Designing a minibinder against an Opisthorchis felineus CS domain-containing protein

The target is a CS domain-containing protein from Opisthorchis felineus.

Target sequence: MYITIDDFSWFENEEEISIEVPLRGLAKKDKEVMITSRFIKMVVKPYMFECVLLNPILVDESRVELSGSQARFVLKKTVAKIWGRLLSDEMSTQIV

Starting minibinder: QRRRDLGSIMKLIFEADDDDEEVEKVLGPFSSLDEAEEALEELEEDDNEVVRKAVRLVKEFLERLREEGGDERVKRILIEKKKKGRYEIIIIFN

Here is the predicted structure of the unmutated complex.
């Protein structure tokens, strides 16, 4: 069972979404990241961050930067437009 | 319950200590999850510890995919080094 990280911040421009997830006490722990067109997830045991995106992203052009105190996701939007919010209203009851 | 659409491609990114050599594996194309799992089992005994870790991560993902109805078709799996200590697994779906 994982503990959800919910103290992240995010911002956007027309082409990209940036998400910053704090890692203070976890900076040295192994991290596992999943990026799909509508979903991102990071596991740093016993913590998990996950995000069901409002709109699709281009996986090949998206990345994560894992640095000392944070994980920073840089997601390239499939359609260049301002989203206005990050998360989908459509809830998934299953996590792959 | 509705399954999440994974799209045509996904990435798994992980960290590992071994950063001596380039790591590049290209697996597939596959026609079933069973074929993908068989290919991964051949790599479980690979000499490279990073490859073994990547195989473990992918097998865990495929097990969950199968448990949730298993109708995603895995076409290819690529494993590569991105930079020192960081590795990427690319899963391509049909």
């Amino acid at each position: 069972m994982y503990i959800t990280i919910d103290d992240f911040s995010w911002f956007e421009n027309e082409e990209e979404i940036s998400i910053e997830v704090p890692l203070r006490g976890l900076a040295k722990k192994d991290k596992e990241v999943m990026i799909t067109s509508r979903f991102i997830k990071m596991v740093v045991k016993p913590y998990m961050f996950e995000c069901v995106l409002l709109n699709p992203i281009l996986v090949d052009e998206s990345r994560v930067e894992l640095s000392g105190s944070q994980a920073r996701f840089v997601l390239k939007k499939t359609v260049a437009k301002i989203w206005g919010r990050l998360l989908s209203d459509e809830m998934s009851t299953q996590i792959v | 319950q509705r399954r999440r659409d994974l799209g045509s491609i996904m990435k798994l990114i992980f960290e590992a200590d071994d950063d001596d050599e380039e790591v590049e594996k290209v697996l597939g194309p596959f026609s079933s999850l069973d074929e993908a799992e068989e290919a991964l089992e051949e790599l479980e005994e690979d000499d490279n510890e990073v490859v073994r870790k990547a195989v473990r991560l992918v097998k865990e993902f495929l097990e969950r995919l199968r448990e949730e109805g298993g109708d995603e078709r895995v076409k290819r799996i690529l494993i590569e080094k991105k930079k020192k200590g960081r590795y990427e697994i690319i899963i391509i779906f049909n």

All structures and changes in binding described here come from prediction, not from measurement.

Step 1 applies I9V+E15D+K53L+F61Y to the starting design, our first baseline. In the binder's first strand, I9 rests against target V59, while E15 forms a salt bridge and a hydrogen bond with target K31 and touches L66. In its second helix, K53 pairs with target D30, and F61 lies against target M34 and V96. The set is predicted to weaken binding greatly, and no reliable complex emerges. Removing the charge of K53 while keeping an acid near target D30 may be part of the problem.

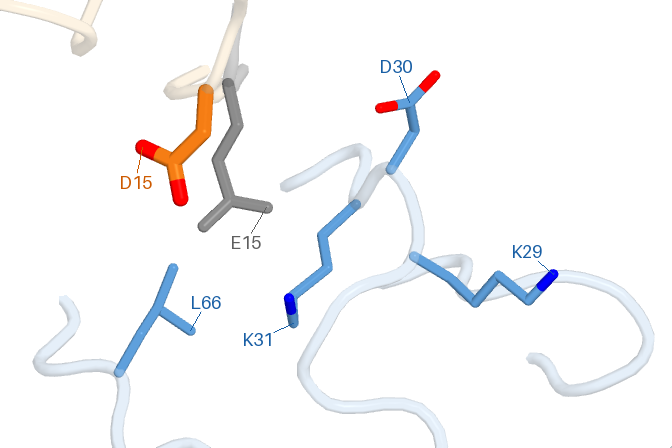
Binder mutation E15D beside target K29, D30, K31 and L66, with the old side chain gray, the new one orange and the target's residues blue. In every panel, a dashed line is a polar contact in that particular model; the text goes by what most predictions agree on, which may be fewer bonds.

Step 2 is M10P+K11H, in the first strand. Binder M10 covers target M34 and T36. Binder K11 pairs backbone to backbone with target I35 and also hydrogen-bonds to the backbone of V59 and S62. A large reduction in affinity is expected, with no dependable placement of the binder. Proline probably distorts the strand, and histidine lacks the reach of lysine.

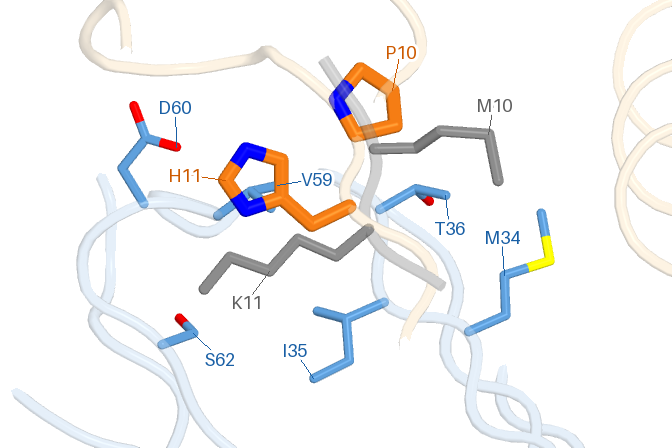
Binder mutations M10P and K11H near target M34, I35, T36, V59 and S62.

Step 3 makes S8D+V26L, in a binder loop and the second strand, where neither residue has lasting contact with the target. The pair is expected to enhance affinity and joins the baseline. The new side chains also stay clear of the target, so the contacts do not explain the gain.

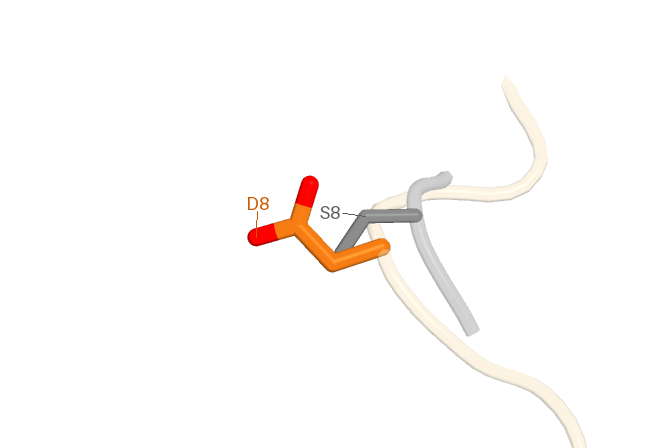
Binder mutation S8D, with no target residue near enough to be drawn.

Step 4 is I13S+R86N. Binder I13 pairs with the backbone of target V33 and nestles among V33, I35 and V64. Binder R86, in the fourth strand, hydrogen-bonds to the backbone of target V64 and touches L66. Binding is predicted to weaken sharply, and the binding mode becomes uncertain. A small polar serine is probably a poor partner for this hydrophobic patch, although R86N may contribute.

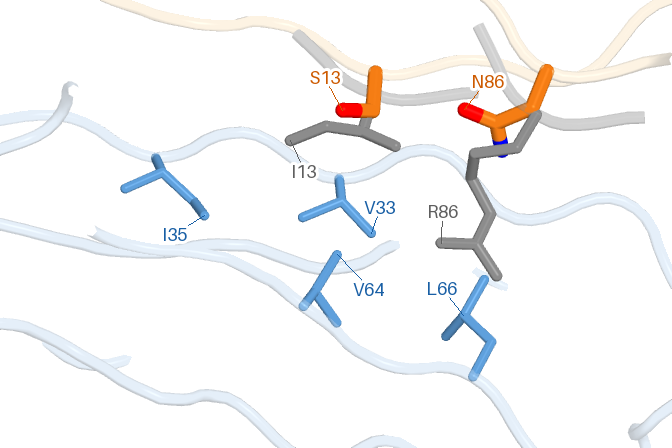
Binder mutations I13S and R86N with target V33, I35, V64 and L66.

Step 5 combines I9G+K11P+L12Y+F61L. Binder I9 contacts target V59 and D60, and K11 makes the hydrogen bonds described above. Binder L12 leans on target M34, which F61 now only grazes. These mutations are expected to reduce affinity severely, leaving no trustworthy pose. Proline has no backbone NH to donate to target I35, and glycine favors strands poorly, so the strand pairing plausibly suffers.

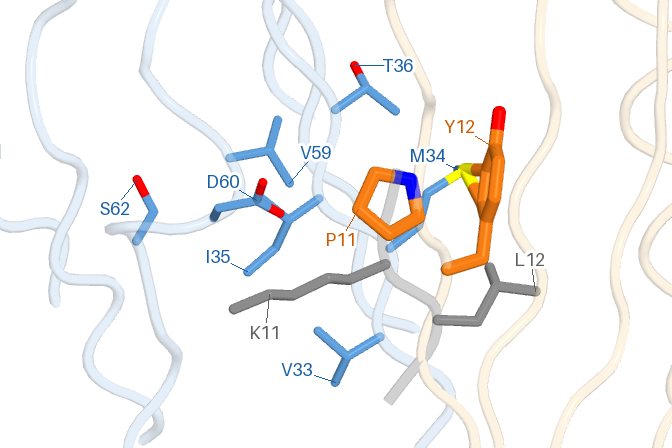
Binder mutations K11P and L12Y opposite target V33 to T36, V59 and S62.

Step 6 is R86I+I92H, both in the fourth strand. Binder R86 still reaches target V64 and L66, whereas I92 has no regular partner on the target. This pair is predicted to strengthen binding and is carried forward. I86 gives up the hydrogen bond but keeps the contact with target L66, and H92 stays off the interface. Binder F61 settles back onto target M34, while I9 leaves target D60. A nonpolar neighbor may suit L66, though neither mutation is tested alone.

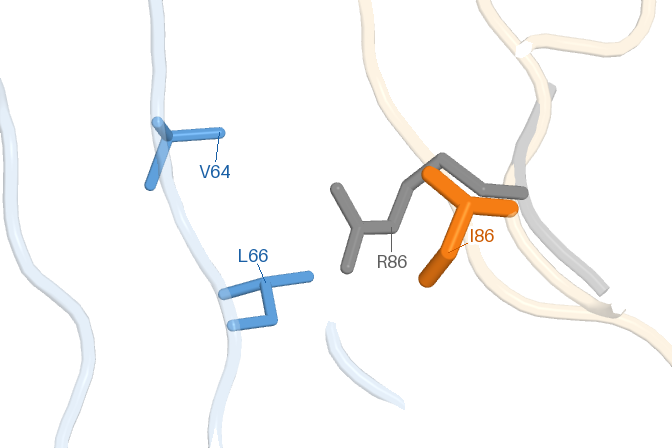
Binder mutation R86I next to target V64 and L66.

Step 7 tries I9Y+I13W+L57H+R64F. Binder I9 sits on target V59, and I13 in the patch formed by target V33, I35 and V64. In the second helix, L57 brushes target E32 and R64 lies near the like charge of target K41. The prediction is much weaker binding, without a well-defined complex. Tryptophan may be too bulky to fit at position 13 while the strands remain paired.

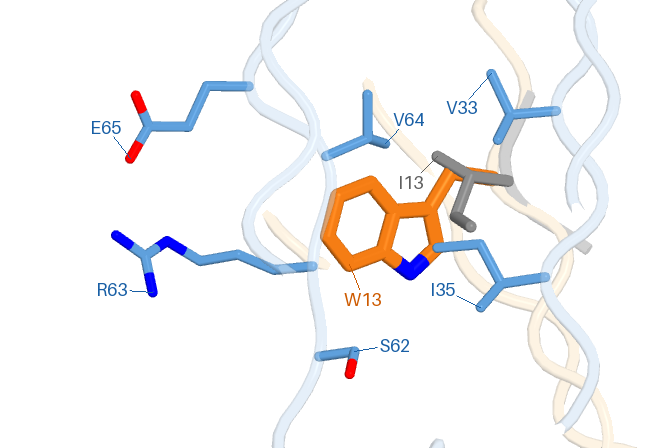
Binder mutation I13W, laid onto the baseline's pose, near target V33, I35 and V64.

Step 8 is F14E+L57F+R64E+I86Y. Binder F14 lightly touches target K31 and E32, L57 skims target E32, R64 is near target K41, and I86 meets target L66. Affinity is expected to fall steeply. E14 now presses against target E32, acid against acid, and the other new residues make no lasting contact. Binder I13 loses target I35, E15 loses target L66, and the salt bridge from K53 to target D30 disappears. Charge repulsion and lost hydrophobic contact are both plausible causes.

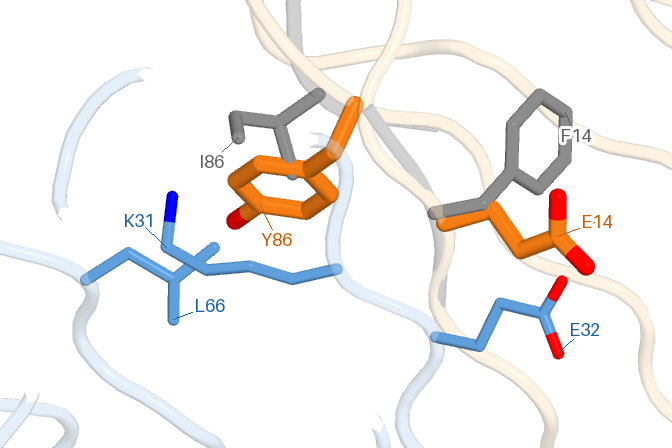
Binder mutations F14E and I86Y with target K31, E32 and L66.

Step 9 makes L6M+I9L. Binder L6, in the loop before the first strand, just reaches target T36 and S37, and I9 lies on target V59. Predicted binding is essentially unchanged, so the baseline stays. M6 rests on target T36, and L9 touches both V59 and D60. These positions seem to tolerate hydrophobic residues of similar size.

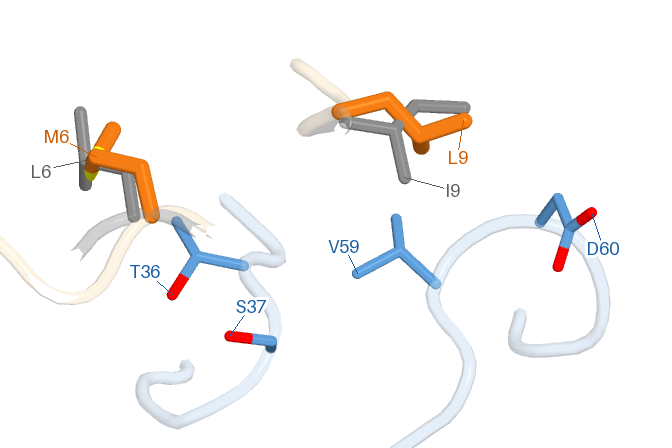
Binder mutations L6M and I9L near target T36, S37, V59 and D60.

Step 10 is R4F+G7S, in the same loop. Binder R4 has only glancing contact with target F39 and V52, as does G7 with target S37. The pair is predicted to weaken binding. Yet F4 finds target I95, S7 brushes target S37 and V59, and binder D5 and L6 settle against target R38 and T36, respectively. The added contacts leave the loss unexplained.

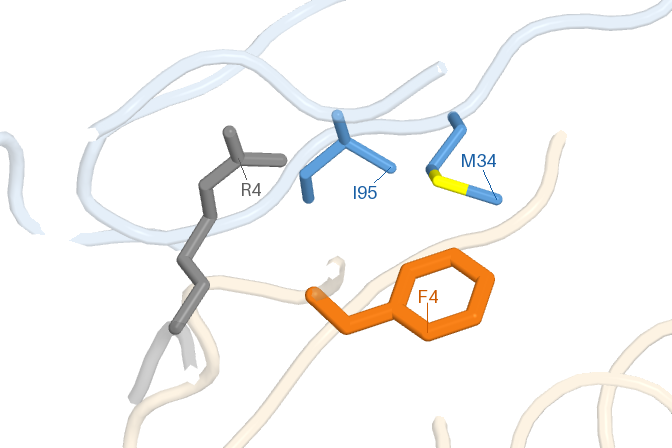
Binder mutation R4F near target M34 and I95, with the old binder laid onto the new pose.

Step 11 combines R3L+R4P+M10V+L33Q. Binder R3, in the loop, and L33, in the first helix, have no persistent target contact. R4 skims target F39 and V52, and M10 spans target M34 and T36. Affinity is expected to stay about level, and the set is not kept. V10 touches T36 alone, P4 grazes target R38, and L3 and Q33 remain uninvolved. The long reach from position 10 to M34 appears dispensable.

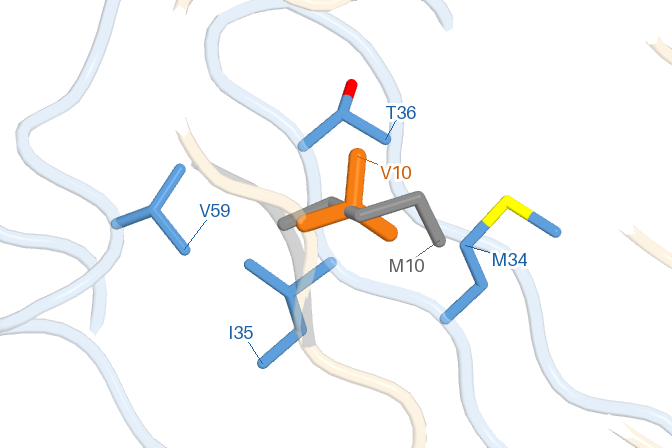
Binder mutation M10V with target M34, I35, T36 and V59.

Step 12 is L6A+I13M. Binder L6 lightly contacts target T36 and S37, while I13 fills the patch at target V33, I35 and V64. A large weakening of binding is predicted. The binder shifts, A6 loses touch with the target, and M13 keeps the backbone pairing but rests its side chain only on V64. Binder F61 trades target M34 for V96. Methionine lacks the beta branch that helps isoleucine hold a strand's shape, which may matter here, though L6A could share the blame.

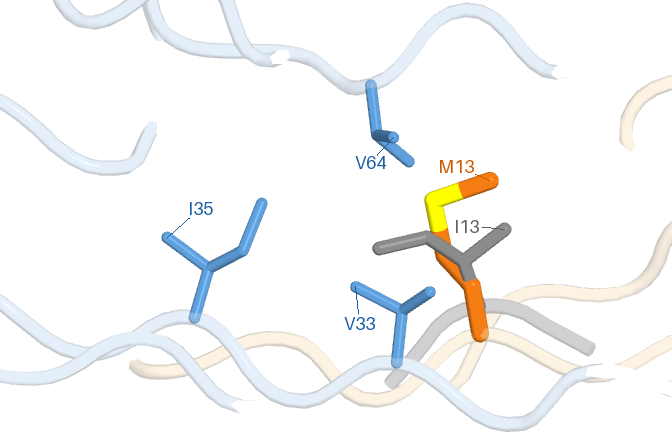
Binder mutation I13M facing target V33, I35 and V64.

Step 13 makes D5P+L6D+M10Q+L12M. In the binder's loop, D5 brushes target S37, and L6 brushes T36 and S37. In its strand, M10 covers target M34 and T36, and L12 leans on M34. The combination is expected to reduce affinity greatly. In the shifted pose, P5 has no steady partner, and D6 only skims target V59, as M12 does V33 and M34. Q10 keeps the methionine's partners. A more polar, looser covering of target M34 may be responsible.

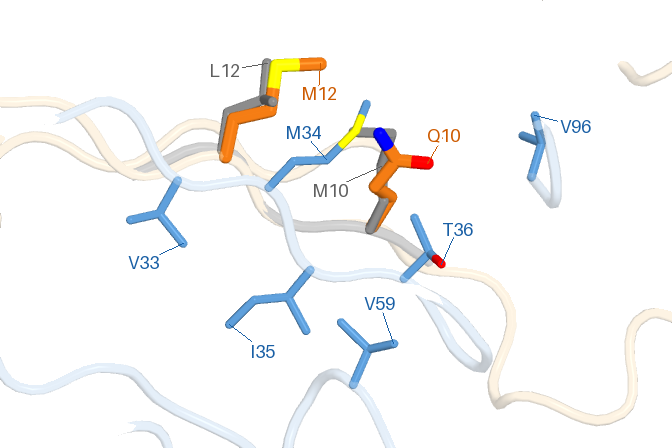
Binder mutations M10Q and L12M near target V33, M34, I35 and T36.

Step 14 is G7L+M10V+I13V+E15T. Binder G7 grazes target S37, M10 lies over target M34 and T36, and I13 contacts target V33, I35 and V64. Binder E15 has backbone hydrogen bonds and a salt bridge with target K31 and touches L66, but sits close to the like charge of D30. The set is predicted to strengthen binding and becomes the baseline.

The pose shifts, with L7 and V10 both resting on target T36. V13 keeps its backbone pairing with target V33 and its contact with V64, while the side chain of binder K11 moves from target V59 onto I35. T15 gives up the salt bridge but retains the bonds to the K31 backbone and adds a hydrogen bond to D30. Relief of charge repulsion and a strand rich in beta-branched residues could both help, but no single mutation can be credited.

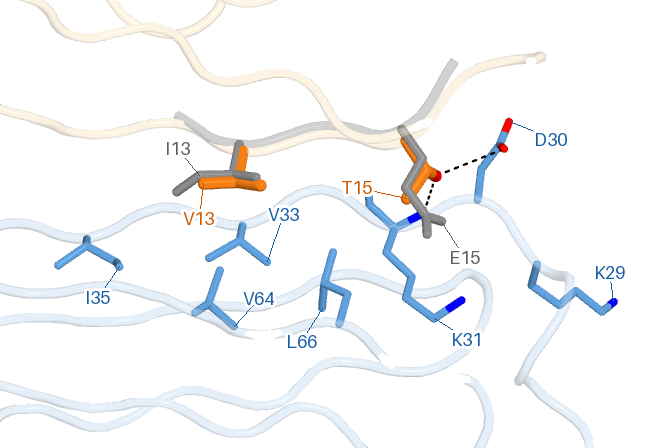
Binder mutations I13V and E15T with target D30, K31, V33, I35, V64 and L66.

Step 15 tries D5G+E67R. Binder D5 is in slight contact with target R38 and T93, and E67, in the second helix, has no stable partner on the target. Little change in affinity is expected, and the baseline stands. Neither new residue engages the target. Binder L65 gains target V96 while L7 loses target T36, changes that may offset each other.

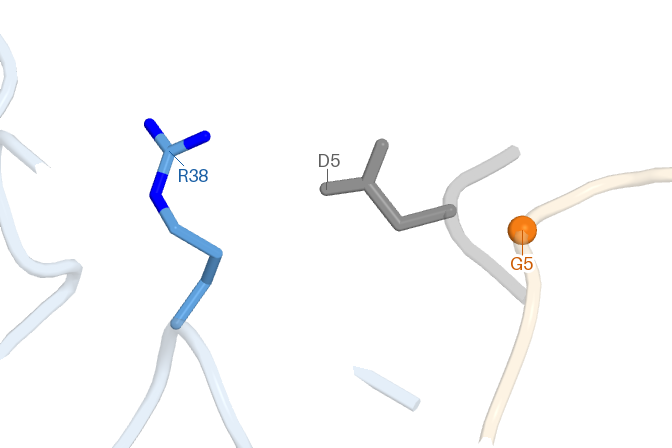
Binder mutation D5G near target R38.

Step 16 is D5G+L12F, changing the same lightly engaged loop residue along with binder L12, which rests on target M34. Binding is predicted to remain much the same, so neither mutation is adopted. F12 keeps the M34 contact and binder V10 now shares it, while L7 again leaves target T36. An aromatic ring seems an acceptable substitute for leucine here.

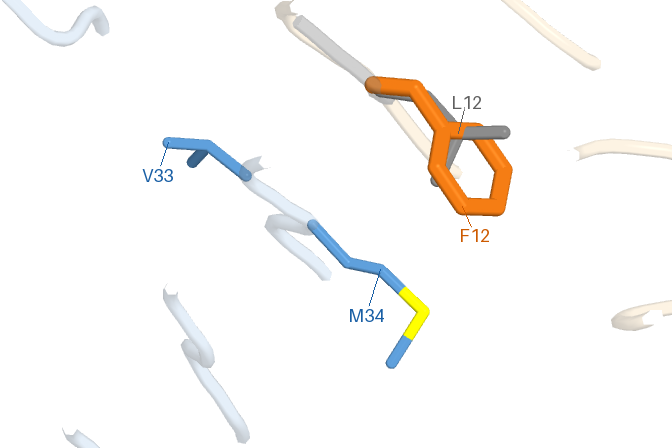
Binder mutation L12F beside target V33 and M34.

Step 17 combines D5W+L7Q+T15H+E68F. Binder D5 skims target R38 and T93, L7 lies on target T36, and T15 hydrogen-bonds to target D30 and K31. Binder E68, in the second helix, touches target I95. The set is expected to reduce affinity substantially. W5 and F68 both meet target V96, and Q7 hydrogen-bonds to target S37 and I95. H15 keeps the bond to D30 and the backbone pairing with K31, but loses the additional bond to the K31 backbone. That loss may matter, though with so many contacts gained the cause is unclear.

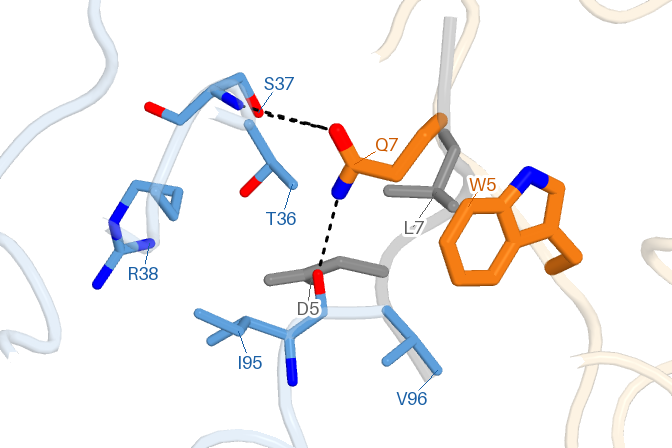
Binder mutations D5W and L7Q near target T36, S37, R38, I95 and V96.

The best design overall is the one from step 14, carrying G7L+S8D+M10V+I13V+E15T+V26L+R86I+I92H. It is predicted to bind far more strongly than the starting design, and its interface is modelled with confidence.

Final minibinder: QRRRDLLDIVKLVFTADDDDEEVEKLLGPFSSLDEAEEALEELEEDDNEVVRKAVRLVKEFLERLREEGGDERVKRILIEKKKKGIYEIIIHFN

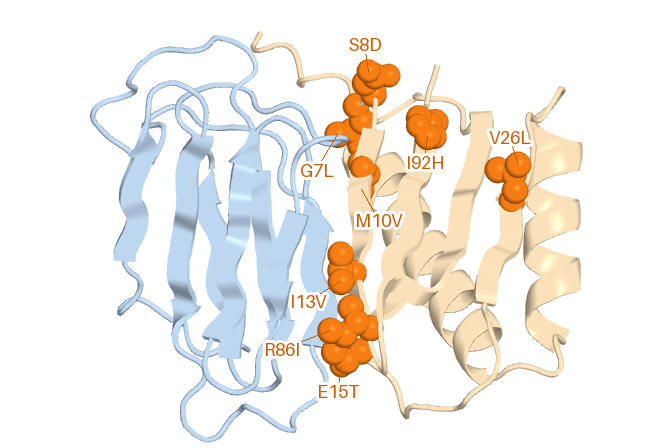
The whole final complex, with the target pale blue, the binder pale orange and the side chains that differ from the start shown as orange spheres.

The predictions favor a binder that lays a regular strand along the target's own, with binder positions 11, 13 and 15 pairing with the backbone of target I35, V33 and K31. They favor lysine at 11, reaching the backbone of target V59 and S62, and a compact, beta-branched hydrophobic residue at 13, facing target V64. Near target D30, the preferred arrangement is a small neutral hydrogen-bonding residue such as threonine at 15, with binder K53 supplying a salt bridge.

Around this strand, the predictions favor nonpolar side chains: at binder 7 and 10 for target T36, at 9 for target V59, and at 12 and 61 for target M34. Binder helix residues F61, R64, L65 and E68 cover target I95 and V96. Isoleucine at binder 86 arrives with a predicted gain, although it is not a steady contact in the final complex.

The features to avoid, inferred from mutations made in combination, are proline in the pairing strand, a polar, bulky or unbranched residue at binder 13, and an acid facing target D30 or E32. Extra contacts from the binder's N-terminal loop do not by themselves ensure stronger predicted binding.